# Mutations in a minibinder directed at a spirochaete STAS domain-containing protein

The target was a STAS domain-containing protein from Spirochaetota.

Target sequence: MIQLIDDENQILITIDNNDLYFKAMGHITANLCFPLRDMVLKRLSLFTCPFEIFFDLSETKYMDSTFLGILVGLEKKLHGTFGNHLYIINPNEISVKLMKNMGLDRFLKIVCQDVEKNLHYELFDEDVQVNELEKCKIVLTSHKELSALSDENKKKFELLQEVLEKEIKDKQK

Starting binder sequence: MITYAALQALIEHFGEQSGEDDDEPIELAKELADAAEKGVSREEFEEEIQKAENAAIGNLSVFFFDLLFVIRRFYDRNQQ

Computed backbone of the complex, before any changes:
Amino acid sequence: MIQLIDDENQILITIDNNDLYFKAMGHITANLCFPLRDMVLKRLSLFTCPFEIFFDLSETKYMDSTFLGILVGLEKKLHGTFGNHLYIINPNEISVKLMKNMGLDRFLKIVCQDVEKNLHYELFDEDVQVNELEKCKIVLTSHKELSALSDENKKKFELLQEVLEKEIKDKQK
Amino acid sequence: MITYAALQALIEHFGEQSGEDDDEPIELAKELADAAEKGVSREEFEEEIQKAENAAIGNLSVFFFDLLFVIRRFYDRNQQ
Repeated sequence: MIQLIDDENQILITIDNNDLYFKAMGHITANLCFPLRDMVLKRLSLFTCPFEIFFDLSETKYMDSTFLGILVGLEKKLHGTFGNHLYIINPNEISVKLMKNMGLDRFLKIVCQDVEKNLHYELFDEDVQVNELEKCKIVLTSHKELSALSDENKKKFELLQEVLEKEIKDKQK
Repeated sequence: MITYAALQALIEHFGEQSGEDDDEPIELAKELADAAEKGVSREEFEEEIQKAENAAIGNLSVFFFDLLFVIRRFYDRNQQ
């Protein structure tokens, strides 16, 4: 049996000294991130011990806007809860350009460091069912986070937000 | 609810926001929206979505998967 999500597209996780380490590989889109977002938020709601989040992007080839918005939202929640941060580690030039164009470089802590840690990553394979309405809400929230970063982002995503808001309203009754 | 007209407006909006060399992702999105409106089989729709995802290698089109997300929801509603 093969238990692989595409050979190149996956998220790995490890926990070291209570800190969360993620490594994103290949093309990262919202479908890979819904369970991750849920897991981090649950950890924040249940845990009283502060932690940091580290996102290794050294093998990331592409990121969509929903993923970027999820990162912004998680940083805000982590910082609001503990005063701690989400760190982006070793993004390549293309990833830096994508994040800079969306304004994330002024909000998230981006660091380029030598790989010194012998972290034993495992496949992030959380079996959490996120229903379709909740996915819509997450995508909407993520784009609201991006829109708050700049007027350029707001203009880019305003119609998407309107469409999603109408869809969510229709589904709720 | 997501209508075909709203979907077309969204695709055109993203096309206006993208660079001059990003016409292929926008054209693929238009073809997918048309297939969804026509009510093609779920098997055919998923195959076309997969082709579009694979073709969206352009690293500057961060919103293309947003279009696919909306198109998929439009298709799902039209099946019921």

All structures and mutational effects described here were predicted computationally rather than measured.

## 1. Binder positions 62, 66 and 73

With isoleucine in place of Val62, glutamine in place of Asp66 and lysine in place of Arg73, the variant ranked lower than the starting design, which remained the current lead. Isoleucine preserved valine's loop contacts. In helix 4, however, glutamine lost the hydrogen bonds to target Ser65 and His143, and lysine retained the salt bridge to target Glu132 but not Glu167.

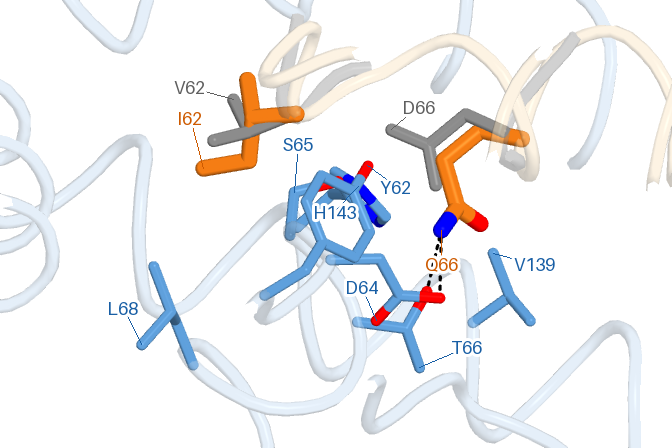
Ile62 and Gln66 near target Asp64, Ser65, Thr66 and His143, with old side chains gray, new ones orange and target residues blue. Throughout, dashed lines are the polar contacts of just the one model drawn; the discussion ignores those that don't recur across predictions.

## 2. Binder positions 1 and 2

Asparagine in place of Met1 and lysine in place of Ile2 were expected to reduce affinity greatly. The original terminus hydrogen-bonded through its backbone to target Asp170 and lay against Val163 and Glu167. Neither polar replacement maintained any contact, suggesting that an anchor had been released.

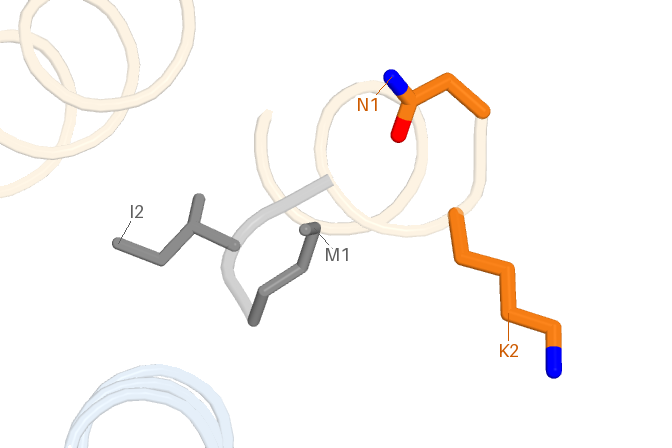
Asn1 and Lys2, with the old binder superimposed on the new pose and no target residue close enough to show.

## 3. Binder positions 1 and 69

Isoleucine in place of Met1, with tyrosine in place of Phe69, ranked far lower. The terminal hydrogen bond survived. Phenylalanine had nestled among target Lys135, Cys136, Val139 and Leu164, whereas tyrosine hydrogen-bonded to the Cys136 backbone and packed only against Val139. This largely nonpolar site may accommodate a hydroxyl poorly.

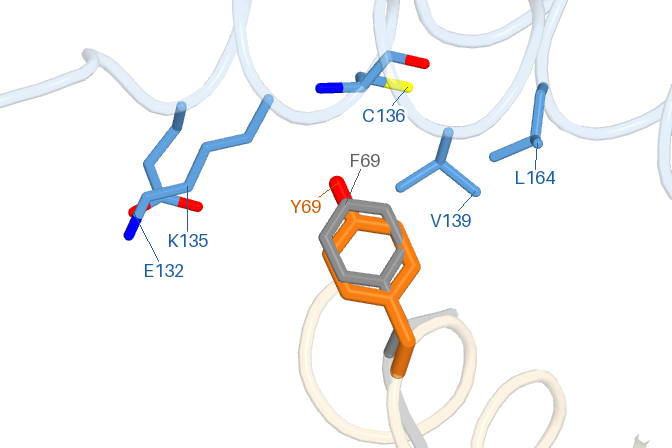
Tyr69 near target Lys135, Cys136, Val139 and Leu164.

## 4. Binder positions 61 and 73

Predicted affinity fell sharply with threonine in place of Ser61 and serine in place of Arg73. Threonine kept the backbone hydrogen bond to target Tyr62. The short, neutral serine hydrogen-bonded to target Glu167 but gave up arginine's salt bridges and its packing against Cys136, the likelier cost.

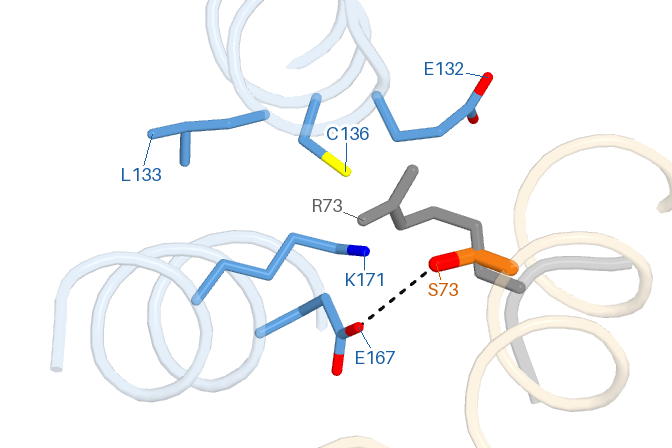
Ser73 near target Glu132, Cys136 and Glu167.

## 5. Binder positions 69 and 70

Leucine in place of Phe69 and serine in place of Val70 gave a much lower-ranking variant. Valine had only grazed target Leu160 and Val163. Both mutations removed nonpolar bulk from helix 4, but the complex was too uncertainly modelled for new contacts to be interpreted.

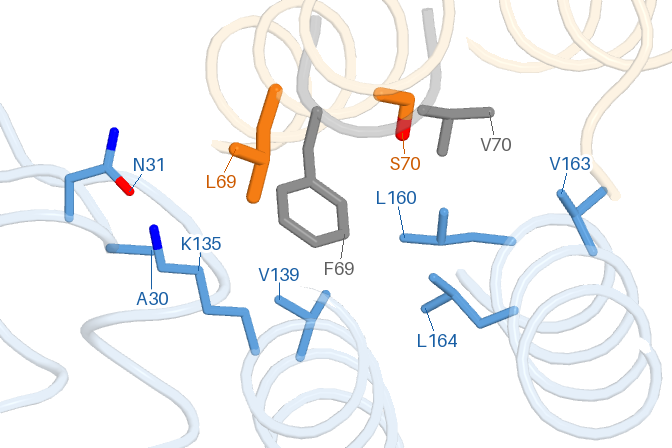
Leu69 and Ser70 near target Val139, Leu160, Val163 and Leu164.

## 6. Binder positions 62 and 65

Leucine in place of Val62 and tyrosine in place of Phe65 were expected to enhance affinity, and this variant became the current lead. Tyrosine kept the ring's contacts with target Thr29, Tyr62 and Asp64. Leucine still touched target Met102 but lost Leu98 and the backbone hydrogen bond to Ser65, while binder Leu60 gained target Tyr62. These shifts did not clearly explain the improvement.

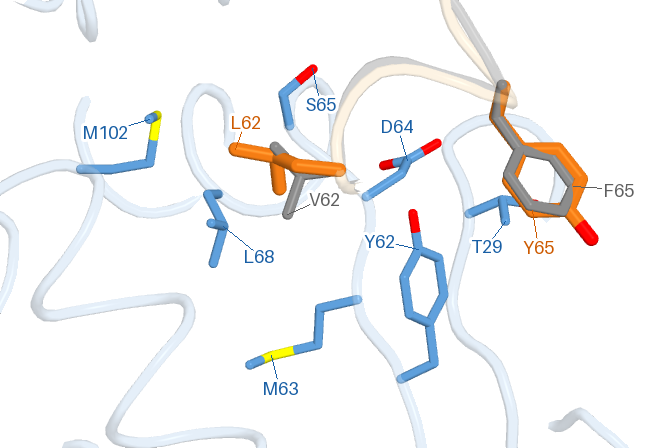
Leu62 and Tyr65 near target Thr29, Tyr62, Asp64 and Met102.

## 7. Binder positions 17 and 63

Phenylalanine in place of Gln17, together with leucine in place of Phe63, ranked higher, and both were carried forward. In helix 1, glutamine had touched target Lys156; the ring also reached Lys155, plausibly benefiting from the lysines' hydrocarbon stems. Leucine preserved the contact with target Phe157. Neither mutation was tested alone.

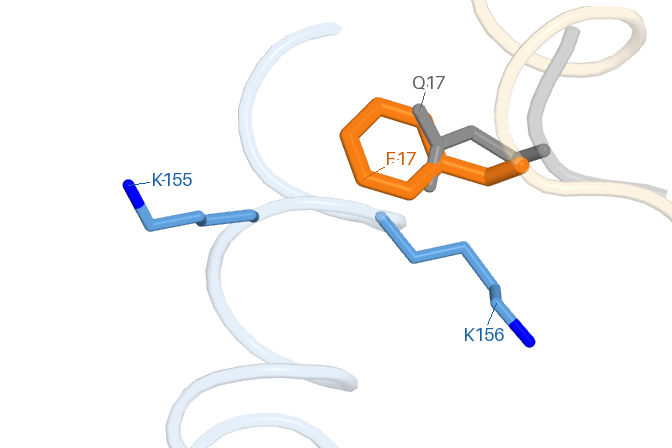
Phe17 beside target Lys155 and Lys156.

## 8. Binder positions 30 and 66

A large reduction in affinity was predicted for arginine in place of Lys30 and alanine in place of Asp66. Position 30, in helix 2, had no persistent target contact in either form. Alanine could not reproduce aspartate's hydrogen bonds to target Ser65 and His143 and scarcely reached Leu160, probably leaving this polar site unsatisfied.

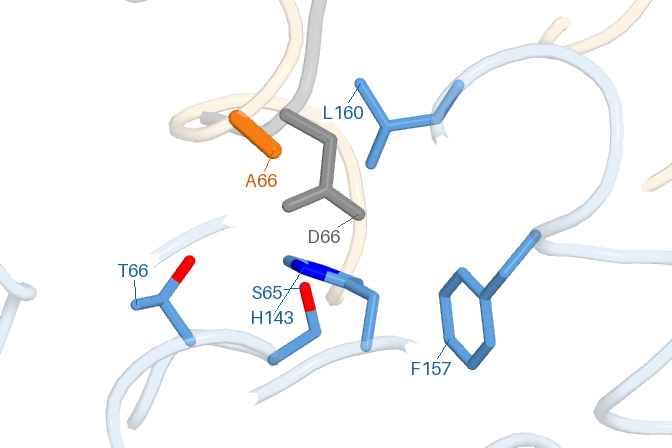
Ala66 near target Ser65, His143 and Leu160.

## 9. Binder positions 6 and 57

The variant with glutamate in place of both Ala6 and Ile57 ranked below the current lead. Glu6 formed a new salt bridge with target Lys166. Glu57, in helix 3, lost isoleucine's packing against target His27 and Tyr62, and binder Ile2 left target Glu167, losses that may have outweighed the new pairing.

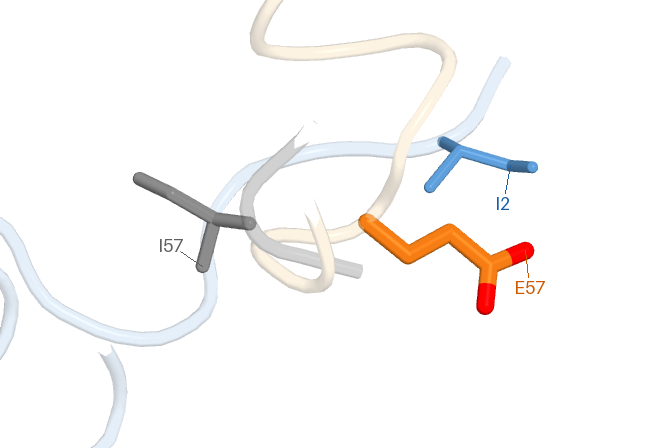
Glu57 with target Ile2, the old binder superimposed on the new pose.

## 10. Binder positions 57 and 66

Methionine in place of Ile57 and threonine in place of Asp66 lowered the ranking. Methionine made no lasting target contact. Threonine retained the hydrogen bond to target Ser65 but lost His143, suggesting that a hydroxyl only partly replaced the carboxylate.

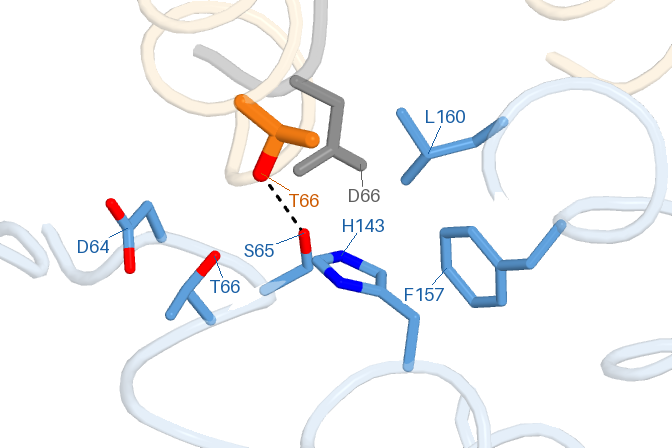
Binder Thr66 near target Ser65, His143 and Leu160.

## 11. Binder positions 1 and 69

Aspartate in place of Met1 and methionine in place of Phe69 were expected to reduce affinity. Aspartate kept the backbone hydrogen bond but brought negative charge near target Glu167 and Asp170. Of the ring's former partners, the flexible methionine touched only Val139. Either repulsion or poorer packing could have been responsible.

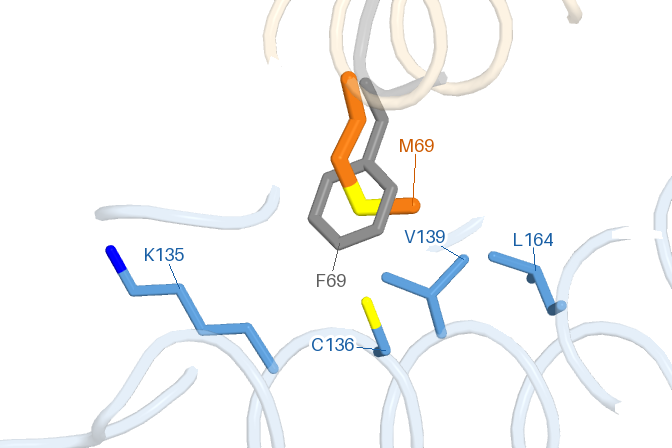
Met69 near target Cys136, Val139 and Leu164.

## 12. Binder positions 60 and 73

With isoleucine in place of Leu60 and histidine in place of Arg73, the design ranked lower. The loop residue shifted from target Ile94 to Tyr62. Histidine packed more widely and hydrogen-bonded to target Glu167, but, being mostly neutral, lacked the salt bridge to Glu132, which perhaps mattered more.

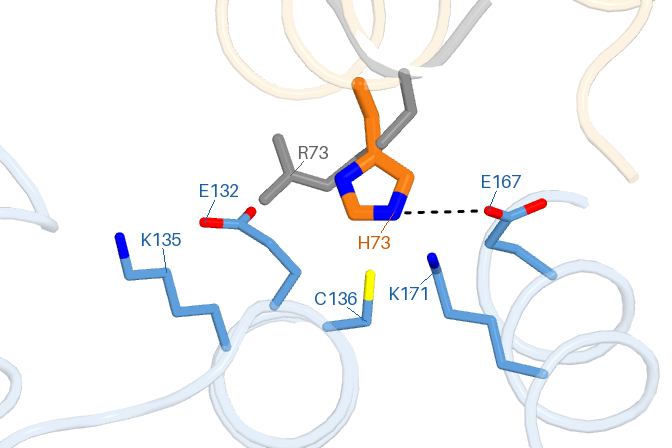
His73 near target Glu132, Cys136, Glu167 and Lys171.

## 13. Binder positions 57, 58 and 78

Glutamate in place of Ile57, arginine in place of Gly58 and leucine in place of Asn78 ranked higher, giving a new current lead. Unlike in variant 9, Glu57 retained packing against target His27 and Tyr62 and added a hydrogen bond to His27. Neither accompanying mutation engaged the target, although replacing the flexible glycine may have steadied helix 3 and positioned the glutamate.

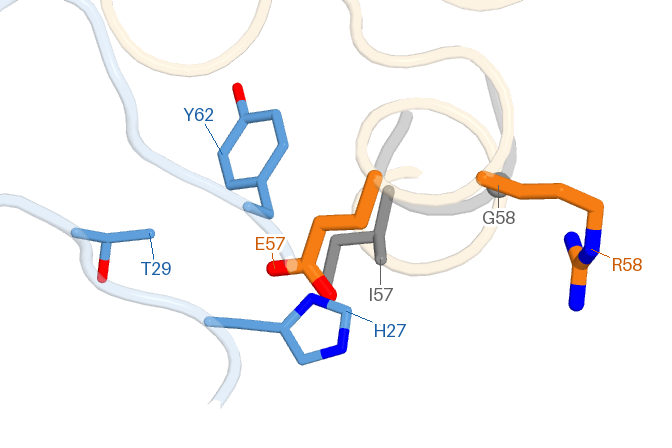
Glu57 and Arg58 near target His27, Thr29 and Tyr62.

## 14. Binder positions 48 and 66

Predicted affinity declined with leucine in place of Glu48 and alanine in place of Asp66. Position 48, in helix 3, remained out of contact. Alanine touched target Leu160 but again forfeited the hydrogen bonds to Ser65 and His143. Every replacement of Asp66 had lost the His143 bond, pointing to its importance.

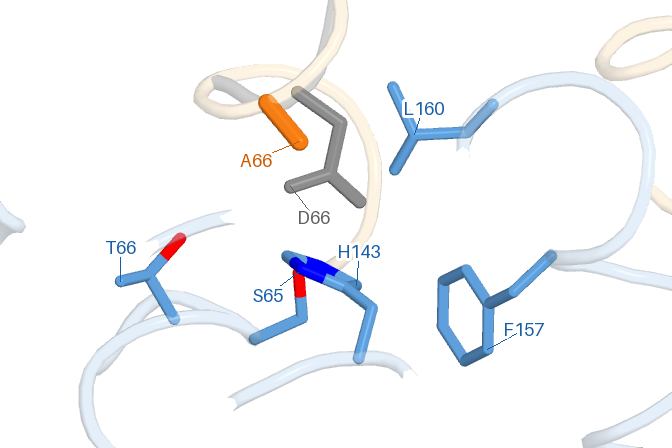
Ala66 near target Ser65, His143 and Leu160.

## 15. Binder positions 6 and 14

Glutamate in place of Ala6, combined with alanine in place of Phe14, ranked far below the current lead. The salt bridge to target Lys166 reappeared, but alanine could not reach target Phe157 and Leu160 as the ring had. Uncovering this hydrophobic patch probably weakened the hold of helix 1.

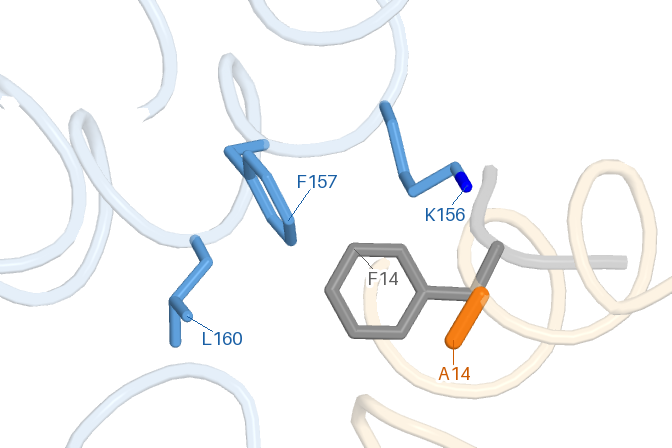
Ala14 near target Lys156, Phe157 and Leu160.

## 16. Binder positions 26 and 54

Glutamate in place of Ile26 and aspartate in place of Asn54 were expected to reduce affinity. Neither position, in helices 2 and 3 respectively, consistently touched the target before or after. Binder Asp21 and Leu60 both lost target Lys97, suggesting an indirect effect that the contacts did not explain.

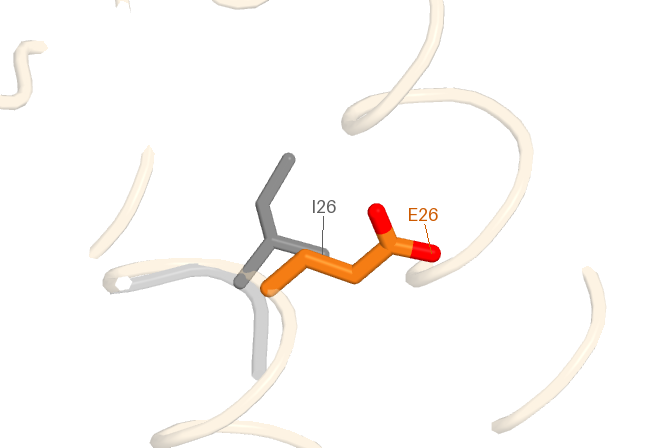
Glu26, with no target residue close enough to show.

## The final design and the target's preferences

Variant 13, which included the mutations of variants 6 and 7, was the best overall. It ranked far higher than the starting design, with a confidently predicted interface.

Final binder sequence: MITYAALQALIEHFGEFSGEDDDEPIELAKELADAAEKGVSREEFEEEIQKAENAAERNLSLLFYDLLFVIRRFYDRLQQ

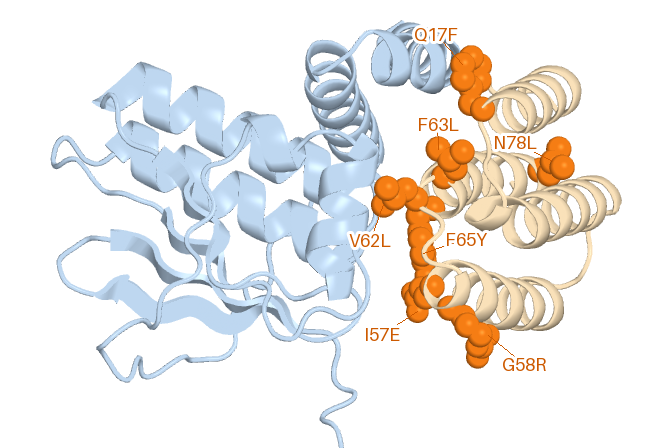
The final complex, with the target pale blue, the binder pale orange and side chains differing from the start as orange spheres.

Because mutations were always combined, individual preferences remained inferences. The predictions favored phenylalanine at binder position 14, against target Phe157 and Leu160, and at 69, against Val139 and Leu164. Aspartate at 66 suited target Ser65 and His143, and arginine at 73 suited Glu132. Around these, they favored a nonpolar terminus, Phe17 against the target's lysines, leucines at 60, 62 and 63, Tyr65, and Glu57 when it could reach target His27.

They disfavored smaller side chains at 14 and 69, a hydroxyl on the ring at 69, replacement of Asp66 or Arg73, and negative charge beside target Glu167 and Asp170. An added peripheral salt bridge did not make up for lost packing.